Engineer: The site on our target, the delta subunit of an archaeal 2-oxoglutarate ferredoxin oxidoreductase, mixes greasy helical side chains with charged groups and exposed loop backbone. How does an antibody Fv bury the grease while satisfying the polar atoms?

The target sequence is: MIAINEKLCKGCGICIEFCPRNVFEMSKEINEKGVHVPLPKSPERCTKCNICVLMCPDQAISVNKNE

The starting Fv is: VH: QVQLVESGPEMRKPGESLKISCKTSGYSFNSHFIAWVRQLPGKGLQWMGIIYVKRSLARYHPSVQGHVTMSTDSSLTTAYLQWSSLKASDTGIYYCARLSVSSDGALRLDSWGQGTLVTVSS VL: DIQLTQSPDSLAVSLGERATINCKSSQSLLLSDGGYNLLAWYQHKSGQPPKLLFFWADRRQSGVSDRFSGSGSGTDFTLTIDNLQAEDVALYYCQHLKQLPANFGQGTKLEIK

Structure prediction before any mutation:
């Protein structure tokens, strides 16, 4: 499961740019903090390469076992 | 073919500034990261940090945070490592390397520069 | 920070024999159950840049001889060199890419006995 911690994420979009499998998409709507948060739209494409976890400046992304 | 060519050997005194370069070719510079790795005398390879070229976003190892600056020039497809004030303990070999994602989705430091020798002594 | 400890610090092995280098991580490098181990191996010969040998612990980089093999999972990893050749004399390093800083092990020096 891929999870985005909305409390930490500032909506920079780096995970969308880095993902070689196009797993993420930026939400079209802002949340209660005024931030467009990325969504794991296509989590089945994930190869668990860890680039999004490694490079997230807010440490807001986790990749856990398939469920 | 991917190449990273670093600038030549440097000799400096403590307190002096220095900027070394890593000229890249054979791949899309803006779509990758450049890592810097050093080898100090009598030591192994030590991670220094990484820069995302497209946004000039750098993340530093705590031991060099505030001591070095990483930067890029996309028009020259070149990454830089610089010190505003060198210390004798900075003497060592400095490598740049490309961080890429393989066809299987793995992160790899798959291409390396030849290393820049930096000597800092009185 | 994740620390990697290699053993031995140095070893000497006769030509044609097997060299074994171990790497132990202070934390699991496995991304998830059944996932990939975020560990790489490098060869560093005098006067040359480091050369990537393996990623995901056991996946051989293109151009690396099949005499080399990587194995292990979680916290314990092994690089094995079969039928040792003179050109294999080098320093060998493991590195993790699970988090920043992406530390290396301290290195293992391989020599011909």
């Amino acid at each position: 499961m891929i999870a985005i911690n909305e409390k930490l994420c500032k909506g920079c979009g780096i995970c969308i740019e880095f993902c070689p499998r196009n797993v993420f998409e930026m939400s079209k709507e802002i949340n209660e903090k005024g931030v467009h948060v990325p969504l794991p739209k296509s989590p089945e494409r994930c190869t668990k390469c860890n680039i999004c976890v490694l490079m997230c400046p807010d440490q807001a992304i986790s990749v856990n076992k398939n469920e | 073919q991917v190449q990273l060519v670093e600038s030549g050997p440097e000799m400096r005194k403590p307190g002096e500034s220095l900027k070394i370069s890593c000229k890249t070719s054979g791949y899309s510079f803006n779509s990758h990261f450049i890592a810097w790795v050093r080898q100090l005398p009598g030591k192994g390879l030590q991670w220094m940090g990484i820069i995302y070229v497209k946004r000039s976003l750098a993340r530093y190892h705590p031991s060099v945070q505030g001591h070095v600056t990483m930067s890029t020039d996309s028009s020259l497809t070149t990454a830089y490592l610089q010190w505003s004030s060198l210390k004798a303990s900075d003497t060592g070999i400095y490598y740049c390397a490309r961080l890429s994602v393989s066809s299987d989705g793995a992160l790899r430091l798959d291409s390396w520069g030849q290393g820049t020798l930096v000597t800092v002594s009185s | 920070d994740i620390q990697l400890t290699q053993s031995p610090d140095s070893l000497a092995v006769s030509l044609g024999e097997r060299a074994t280098i171990n790497c132990k991580s202070s934390q699991s490098l496995l991304l998830s159950d059944g996932g990939y181990n975020l560990l790489a191996w490098y060869q560093h010969k005098s006067g040359q840049p480091p050369k990537l040998l393996f990623f995901w612990a056991d996946r051989r980089q293109s151009g690396v001889s099949d005499r080399f093999s990587g194995s292990g999972s979680g916290t314990d990893f092994t690089l094995t060199i079969d039928n040792l050749q003179a050109e294999d004399v080098a320093l060998y390093y493991c590195q993790h890419l699970k988090q920043l800083p992406a530390n290396f092990g301290q290195g293992t020096k391989l020599e011909i006995k």

Analyst: Every structure and outcome here is computed, not measured. Numbering runs sequentially along each chain. Initially, heavy-chain Phe33, Ile50, Val101 and Leu107 cover a patch formed by target Phe18, Ile51 and Met55, while heavy-chain Tyr52 and Arg55 engage target Glu17. The light chain meets target Lys48, Asn50, Leu54 and Lys65.

Engineer: Take prolines in place of heavy-chain Gly105 and Leu107, with isoleucine in place of light-chain Leu100. Does binding go down?

Analyst: No, predicted binding stays about level, so the start remains the working design. Pro107 trades target Ile51 for Cys49 and Asn50, and Ile100 adds a backbone hydrogen bond to target Leu54. The pose shifts and heavy-chain Tyr52 loses its bond to Glu17, so gains and losses may cancel.

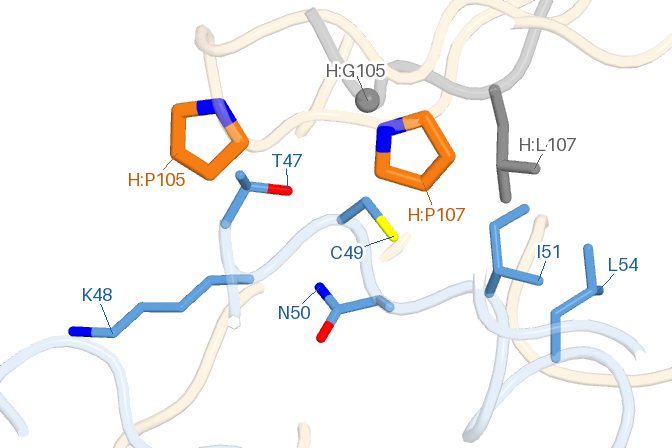
Prolines in place of heavy-chain Gly105 and Leu107 near target Cys49, Asn50 and Ile51, with old side chains gray, new ones orange and target residues blue. Each close-up shows one of several predicted models, with close polar atoms joined by dashes; the description keeps to bonds found in a majority of the models.

Engineer: How would you classify asparagine in place of light-chain Ser32?

Analyst: Essentially unchanged in predicted binding, and not kept. Both small polar residues only graze target Lys48 and Lys65.

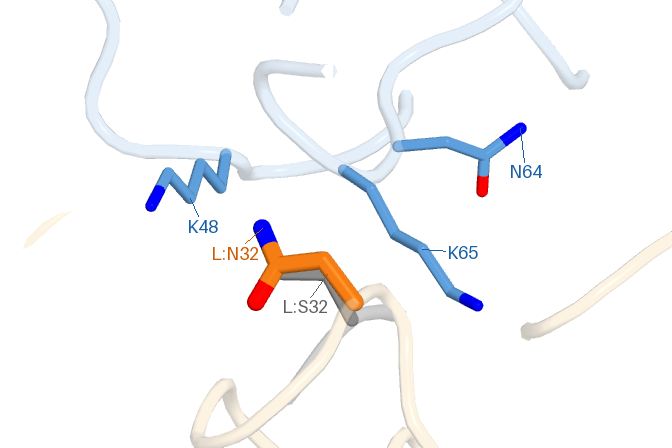
Asparagine in place of light-chain Ser32, with target Lys48, Asn64 and Lys65.

Engineer: Where do we land with glutamate in place of heavy-chain Asp104, prolines in place of heavy-chain Gly105 and Leu107, and phenylalanine in place of light-chain Leu97?

Analyst: On par in the predictions, so the working design stands. Phe97 settles against target Leu54, but Pro107 only brushes Ile51, which the leucine covered. The pose shifts much as in the first round.

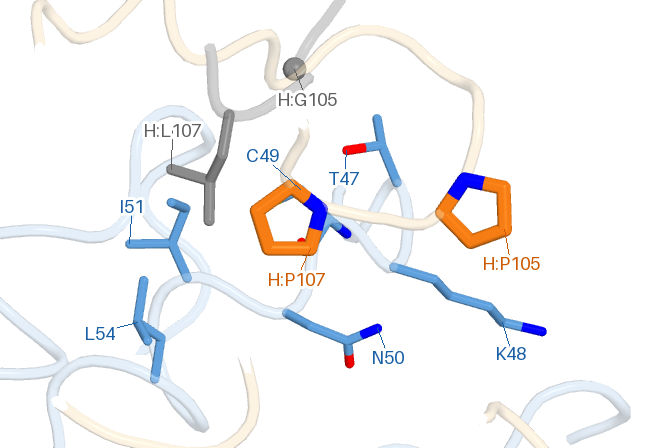
Prolines in place of heavy-chain Gly105 and Leu107, with target residues from Thr47 to Ile51.

Engineer: Is recognition compromised by phenylalanine in place of heavy-chain Tyr52, arginine in place of heavy-chain Leu99, serine in place of light-chain Asp33 and isoleucine in place of light-chain Leu97?

Analyst: Yes, severely, by prediction, and we discard them. No reliable pose emerges. Phe52 lacks the hydroxyl available to target Glu17, and Arg99 could put a charge near greasy Met55, but neither can be singled out.

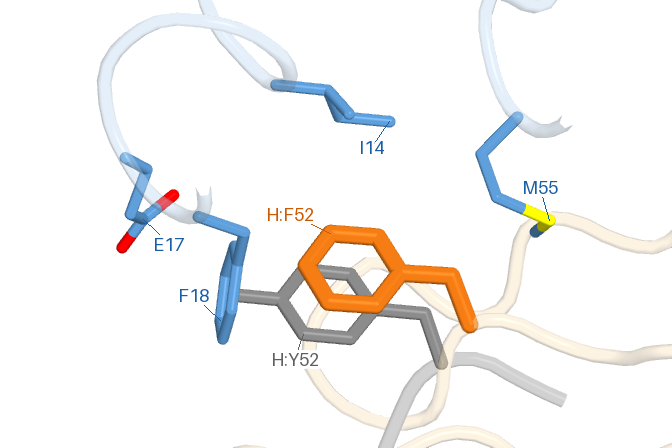
Phenylalanine in place of heavy-chain Tyr52, with target Ile14, Glu17, Phe18 and Met55.

Engineer: Does binding fall with asparagine in place of Tyr52, isoleucine in place of Val101, leucine in place of Asp104 and arginine in place of Gly105, all heavy-chain?

Analyst: No, it is expected to stay level, and none is kept. In a shifted pose, Ile101 moves from target Ile51 to Pro20, while Asn52 and Arg105 bond to the backbone of target Glu17 and Lys48, respectively. Losing heavy-chain Arg55's salt bridge to Glu17 may offset this.

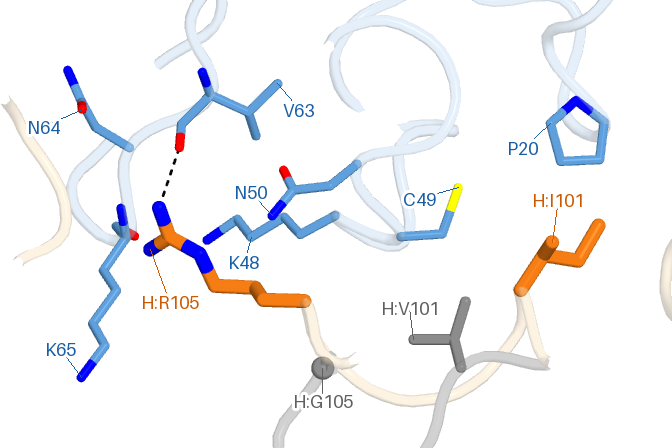
Arginine in place of heavy-chain Gly105 and isoleucine in place of Val101 near target Pro20 and Lys48, with the old binder overlaid on the new pose.

Engineer: What effect does asparagine in place of heavy-chain Ser103 have?

Analyst: Predicted binding increases, and this becomes the working design. Neither residue touches the target steadily, though nearby heavy-chain Val101 gains contact with target Cys49. An effect on loop shape is possible, but the contacts don't establish it.

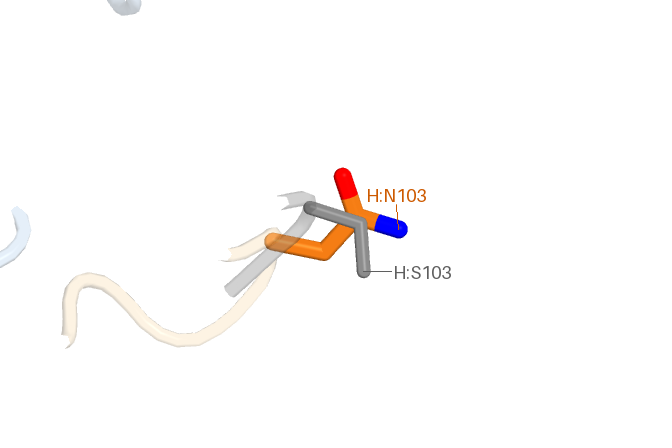
Asparagine in place of heavy-chain Ser103, with no target residue close enough to draw.

Engineer: Where does a variant stand with leucine in place of heavy-chain Phe33, tryptophan in place of light-chain Tyr36 and arginine in place of light-chain Lys98?

Analyst: Below the working design in the predictions, so it is dropped. Trp36 reaches target Lys65, but Leu33 loses Ile51, and Arg98 loses the backbone hydrogen bond to Asn50. Heavy-chain Arg55 also leaves target Cys12 and Ile14. The cost may be shared.

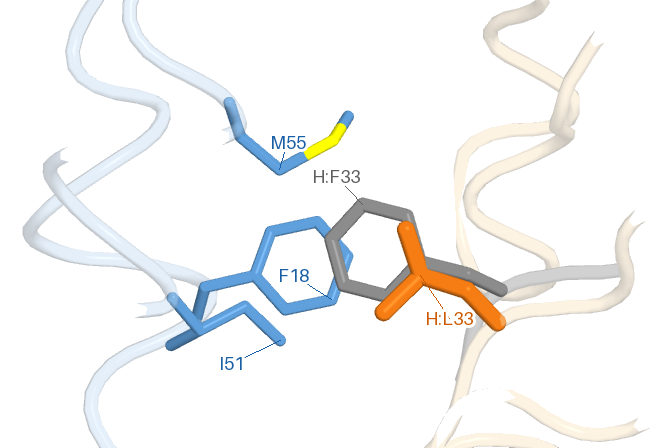
Leucine in place of heavy-chain Phe33, with target Phe18, Ile51 and Met55.

Engineer: Does recognition suffer with tyrosine in place of heavy-chain Phe33, threonine in place of heavy-chain Arg55 and tyrosine in place of light-chain Asp33?

Analyst: Yes, predicted recognition is far poorer, with no dependable pose, and we keep none. Arg55's salt bridge to target Glu17 becomes impossible, and Asp33's bonds to the backbone of target Asn64 and Lys65 are at risk. Either could contribute.

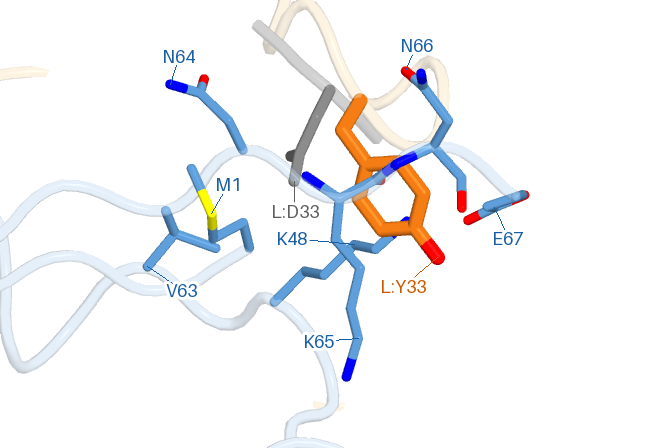
Tyrosine in place of light-chain Asp33, laid onto the earlier pose near target Val63, Asn64 and Lys65.

Engineer: Does binding drop with proline in place of heavy-chain Ile50, isoleucine in place of heavy-chain Gly105, methionine in place of heavy-chain Leu107 and asparagine in place of light-chain Leu97?

Analyst: Yes, predicted binding drops sharply, so the working design stays. Ile50 and Leu107 had covered target Met55 and Ile51. Proline could distort its strand, but without a trustworthy pose that is conjecture.

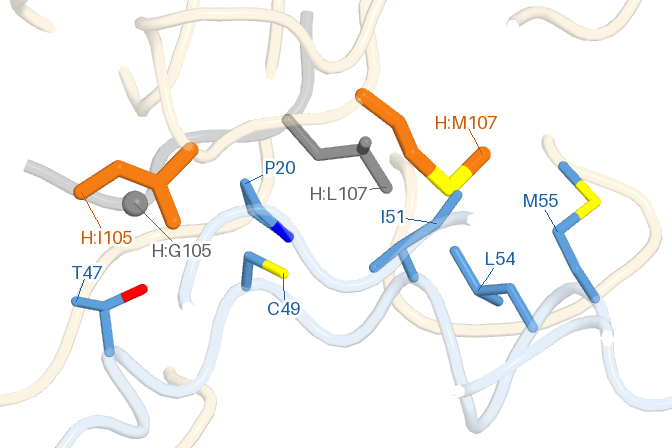
Methionine in place of heavy-chain Leu107 and isoleucine in place of Gly105, with target Cys49, Ile51 and Leu54.

Engineer: How do you classify histidines in place of heavy-chain Ser31, heavy-chain Arg55 and light-chain Leu31, plus phenylalanine in place of light-chain Leu97?

Analyst: Predicted binding increases, and all four join the working design. His55 still lies against target Ile14 and hydrogen-bonds to Glu17, while heavy-chain Lys54 takes over the salt bridge. Light-chain His31 keeps the leucine's contacts and adds a bond to target Lys48's backbone. Histidine can both pack and hydrogen-bond, which plausibly suits these mixed surfaces. Heavy-chain His31 and light-chain Phe97 only skim the target.

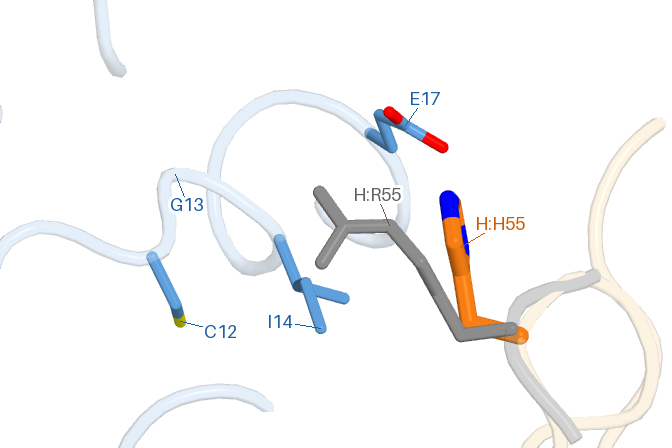
Histidine in place of heavy-chain Arg55, with target Cys12, Gly13, Ile14 and Glu17.

Engineer: Where do we end up with histidine in place of heavy-chain Phe33 and asparagines in place of heavy-chain Tyr52 and light-chain Ser32?

Analyst: Far below the working design, as modelled, so all are rejected. His33 loses target Ile51 and Met55, Asn52 loses Ile14, and Asn32 gives up the serine's bond to Val63's backbone. Both asparagines appeared earlier without a net cost, so the combination or changed surroundings may matter.

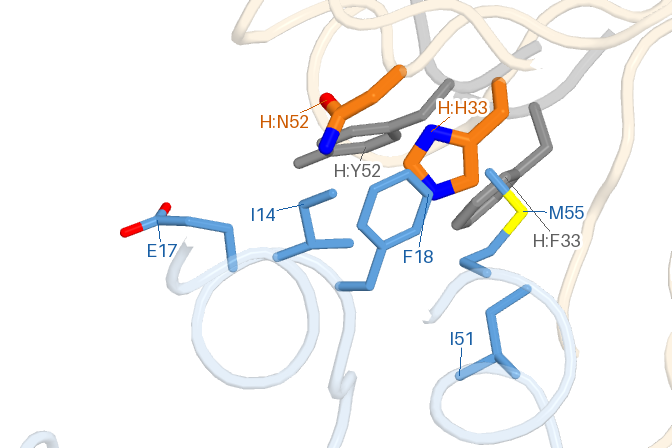
Histidine in place of heavy-chain Phe33 and asparagine in place of Tyr52, with target Ile14, Phe18, Ile51 and Met55.

Engineer: Is recognition impaired by tyrosine in place of heavy-chain Phe29 and arginines in place of heavy-chain Phe33, light-chain His31 and light-chain Phe97?

Analyst: Yes, greatly in the predictions, and none carries forward. No convincing pose forms. Arg33 would face the target's hydrophobic patch and Arg31 its positive Lys48, both plausible mismatches.

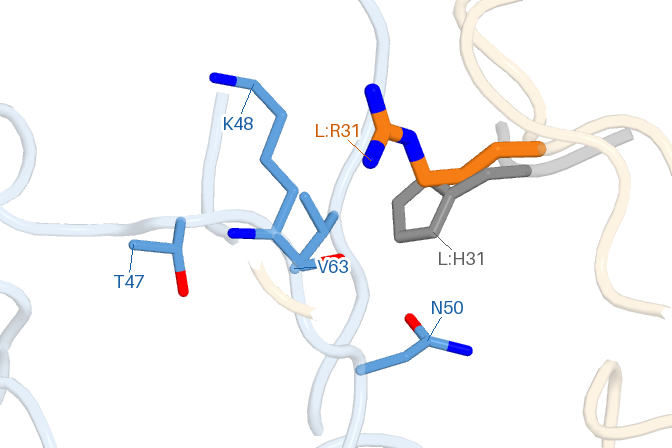
Arginine in place of light-chain His31, laid onto the earlier pose near target Lys48, Asn50 and Val63.

Engineer: Does binding weaken with alanine in place of heavy-chain Leu107?

Analyst: Yes, predicted binding falls steeply, so leucine stays. It rested on target Cys49 and Ile51, whereas alanine scarcely reaches Ile51. Heavy-chain Val101 picks up Ile51, apparently without compensating. Proline was tolerated here in shifted poses, so the need is probably for more nonpolar bulk than a methyl.

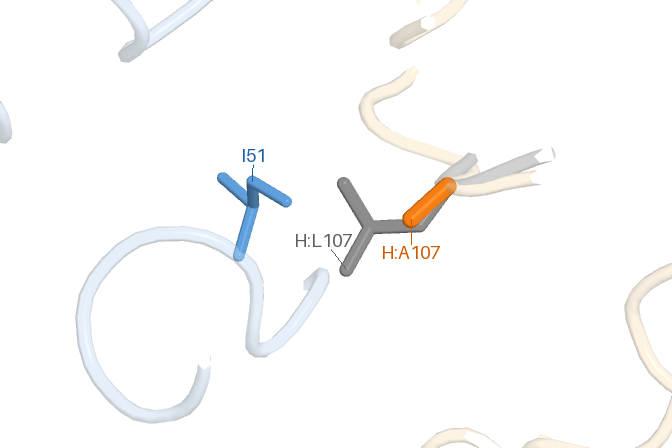
Alanine in place of heavy-chain Leu107 beside target Ile51, with the old binder overlaid on the new pose.

Engineer: What is the effect of alanine in place of heavy-chain Phe33, valine in place of heavy-chain Ala106 and tryptophan in place of light-chain Tyr36?

Analyst: Predicted binding increases, and the working design takes all three. Ala33 retains only target Phe18, while Val106 and Trp36 make glancing contacts. The pose shifts: heavy-chain His31 bonds to target Glu17 as His55 loses that bond, and heavy-chain Tyr52 bonds to Met55's backbone. Removing the ring may permit this reseating, though no variant isolates it.

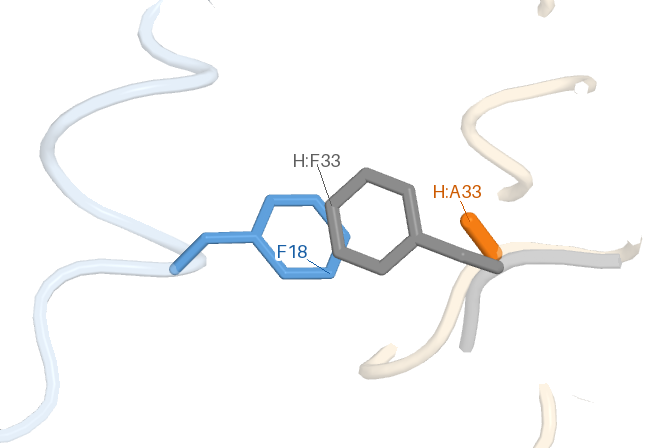
Alanine in place of heavy-chain Phe33 beside target Phe18, with the old binder overlaid on the new pose.

Engineer: Where does aspartate in place of light-chain Gly34 land?

Analyst: On par by prediction, so glycine stays. Neither makes lasting contact with the target.

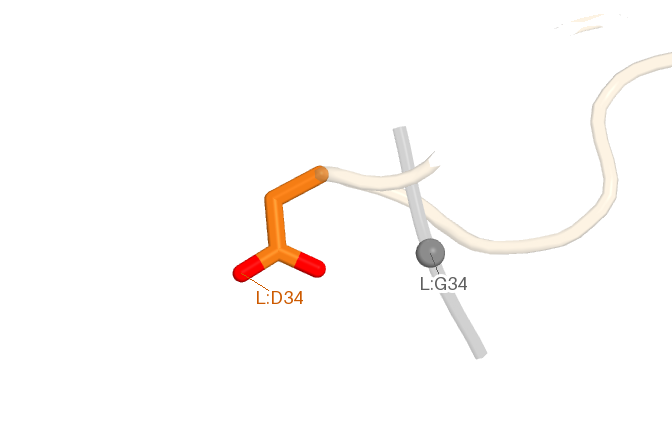
Aspartate in place of light-chain Gly34, with the old binder overlaid on the new pose and no target residue close enough to draw.

Engineer: Which design is best overall?

Analyst: The one that gained Ala33, Val106 and Trp36, predicted to bind far better than the start, with a confidently modelled interface.

Its sequence is: VH: QVQLVESGPEMRKPGESLKISCKTSGYSFNHHAIAWVRQLPGKGLQWMGIIYVKHSLARYHPSVQGHVTMSTDSSLTTAYLQWSSLKASDTGIYYCARLSVSNDGVLRLDSWGQGTLVTVSS VL: DIQLTQSPDSLAVSLGERATINCKSSQSLLHSDGGWNLLAWYQHKSGQPPKLLFFWADRRQSGVSDRFSGSGSGTDFTLTIDNLQAEDVALYYCQHFKQLPANFGQGTKLEIK

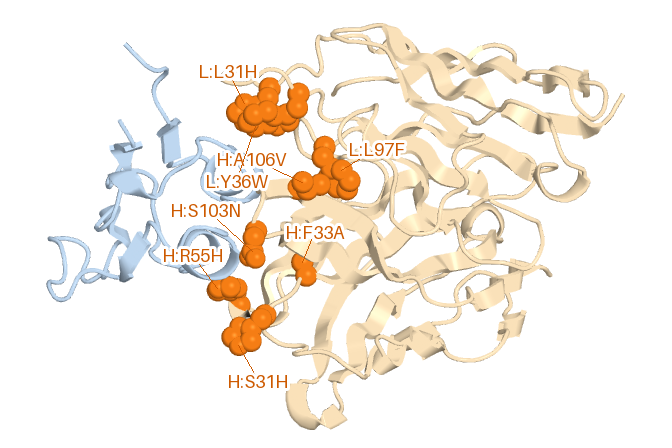
The final complex, with the target pale blue, the binder pale orange and side chains that differ from the start as orange spheres.

Engineer: What does this target want from a binder?

Analyst: The predictions favor nonpolar cover with polar partners around it. Heavy-chain Leu107 and Val101 cover target Ile51, light-chain Leu100 covers Leu54, and heavy-chain Tyr52 spans Ile14, Phe18 and Met55, with small Ala33 alongside. Target Glu17 takes a hydrogen bond from heavy-chain His31 and a salt bridge from Lys54, while His55 packs beside it. Heavy-chain Arg59 bonds to the backbone of target Leu54 and Met55. Around target Lys48 and Asn50, light-chain His31 and Ser32 supply hydrogen bonds and Asp33 a negative charge.

The clearest thing to avoid is trimming heavy-chain Leu107 to alanine. Polar or charged replacements at heavy-chain position 33 also fare poorly in the predictions, though always alongside other mutations.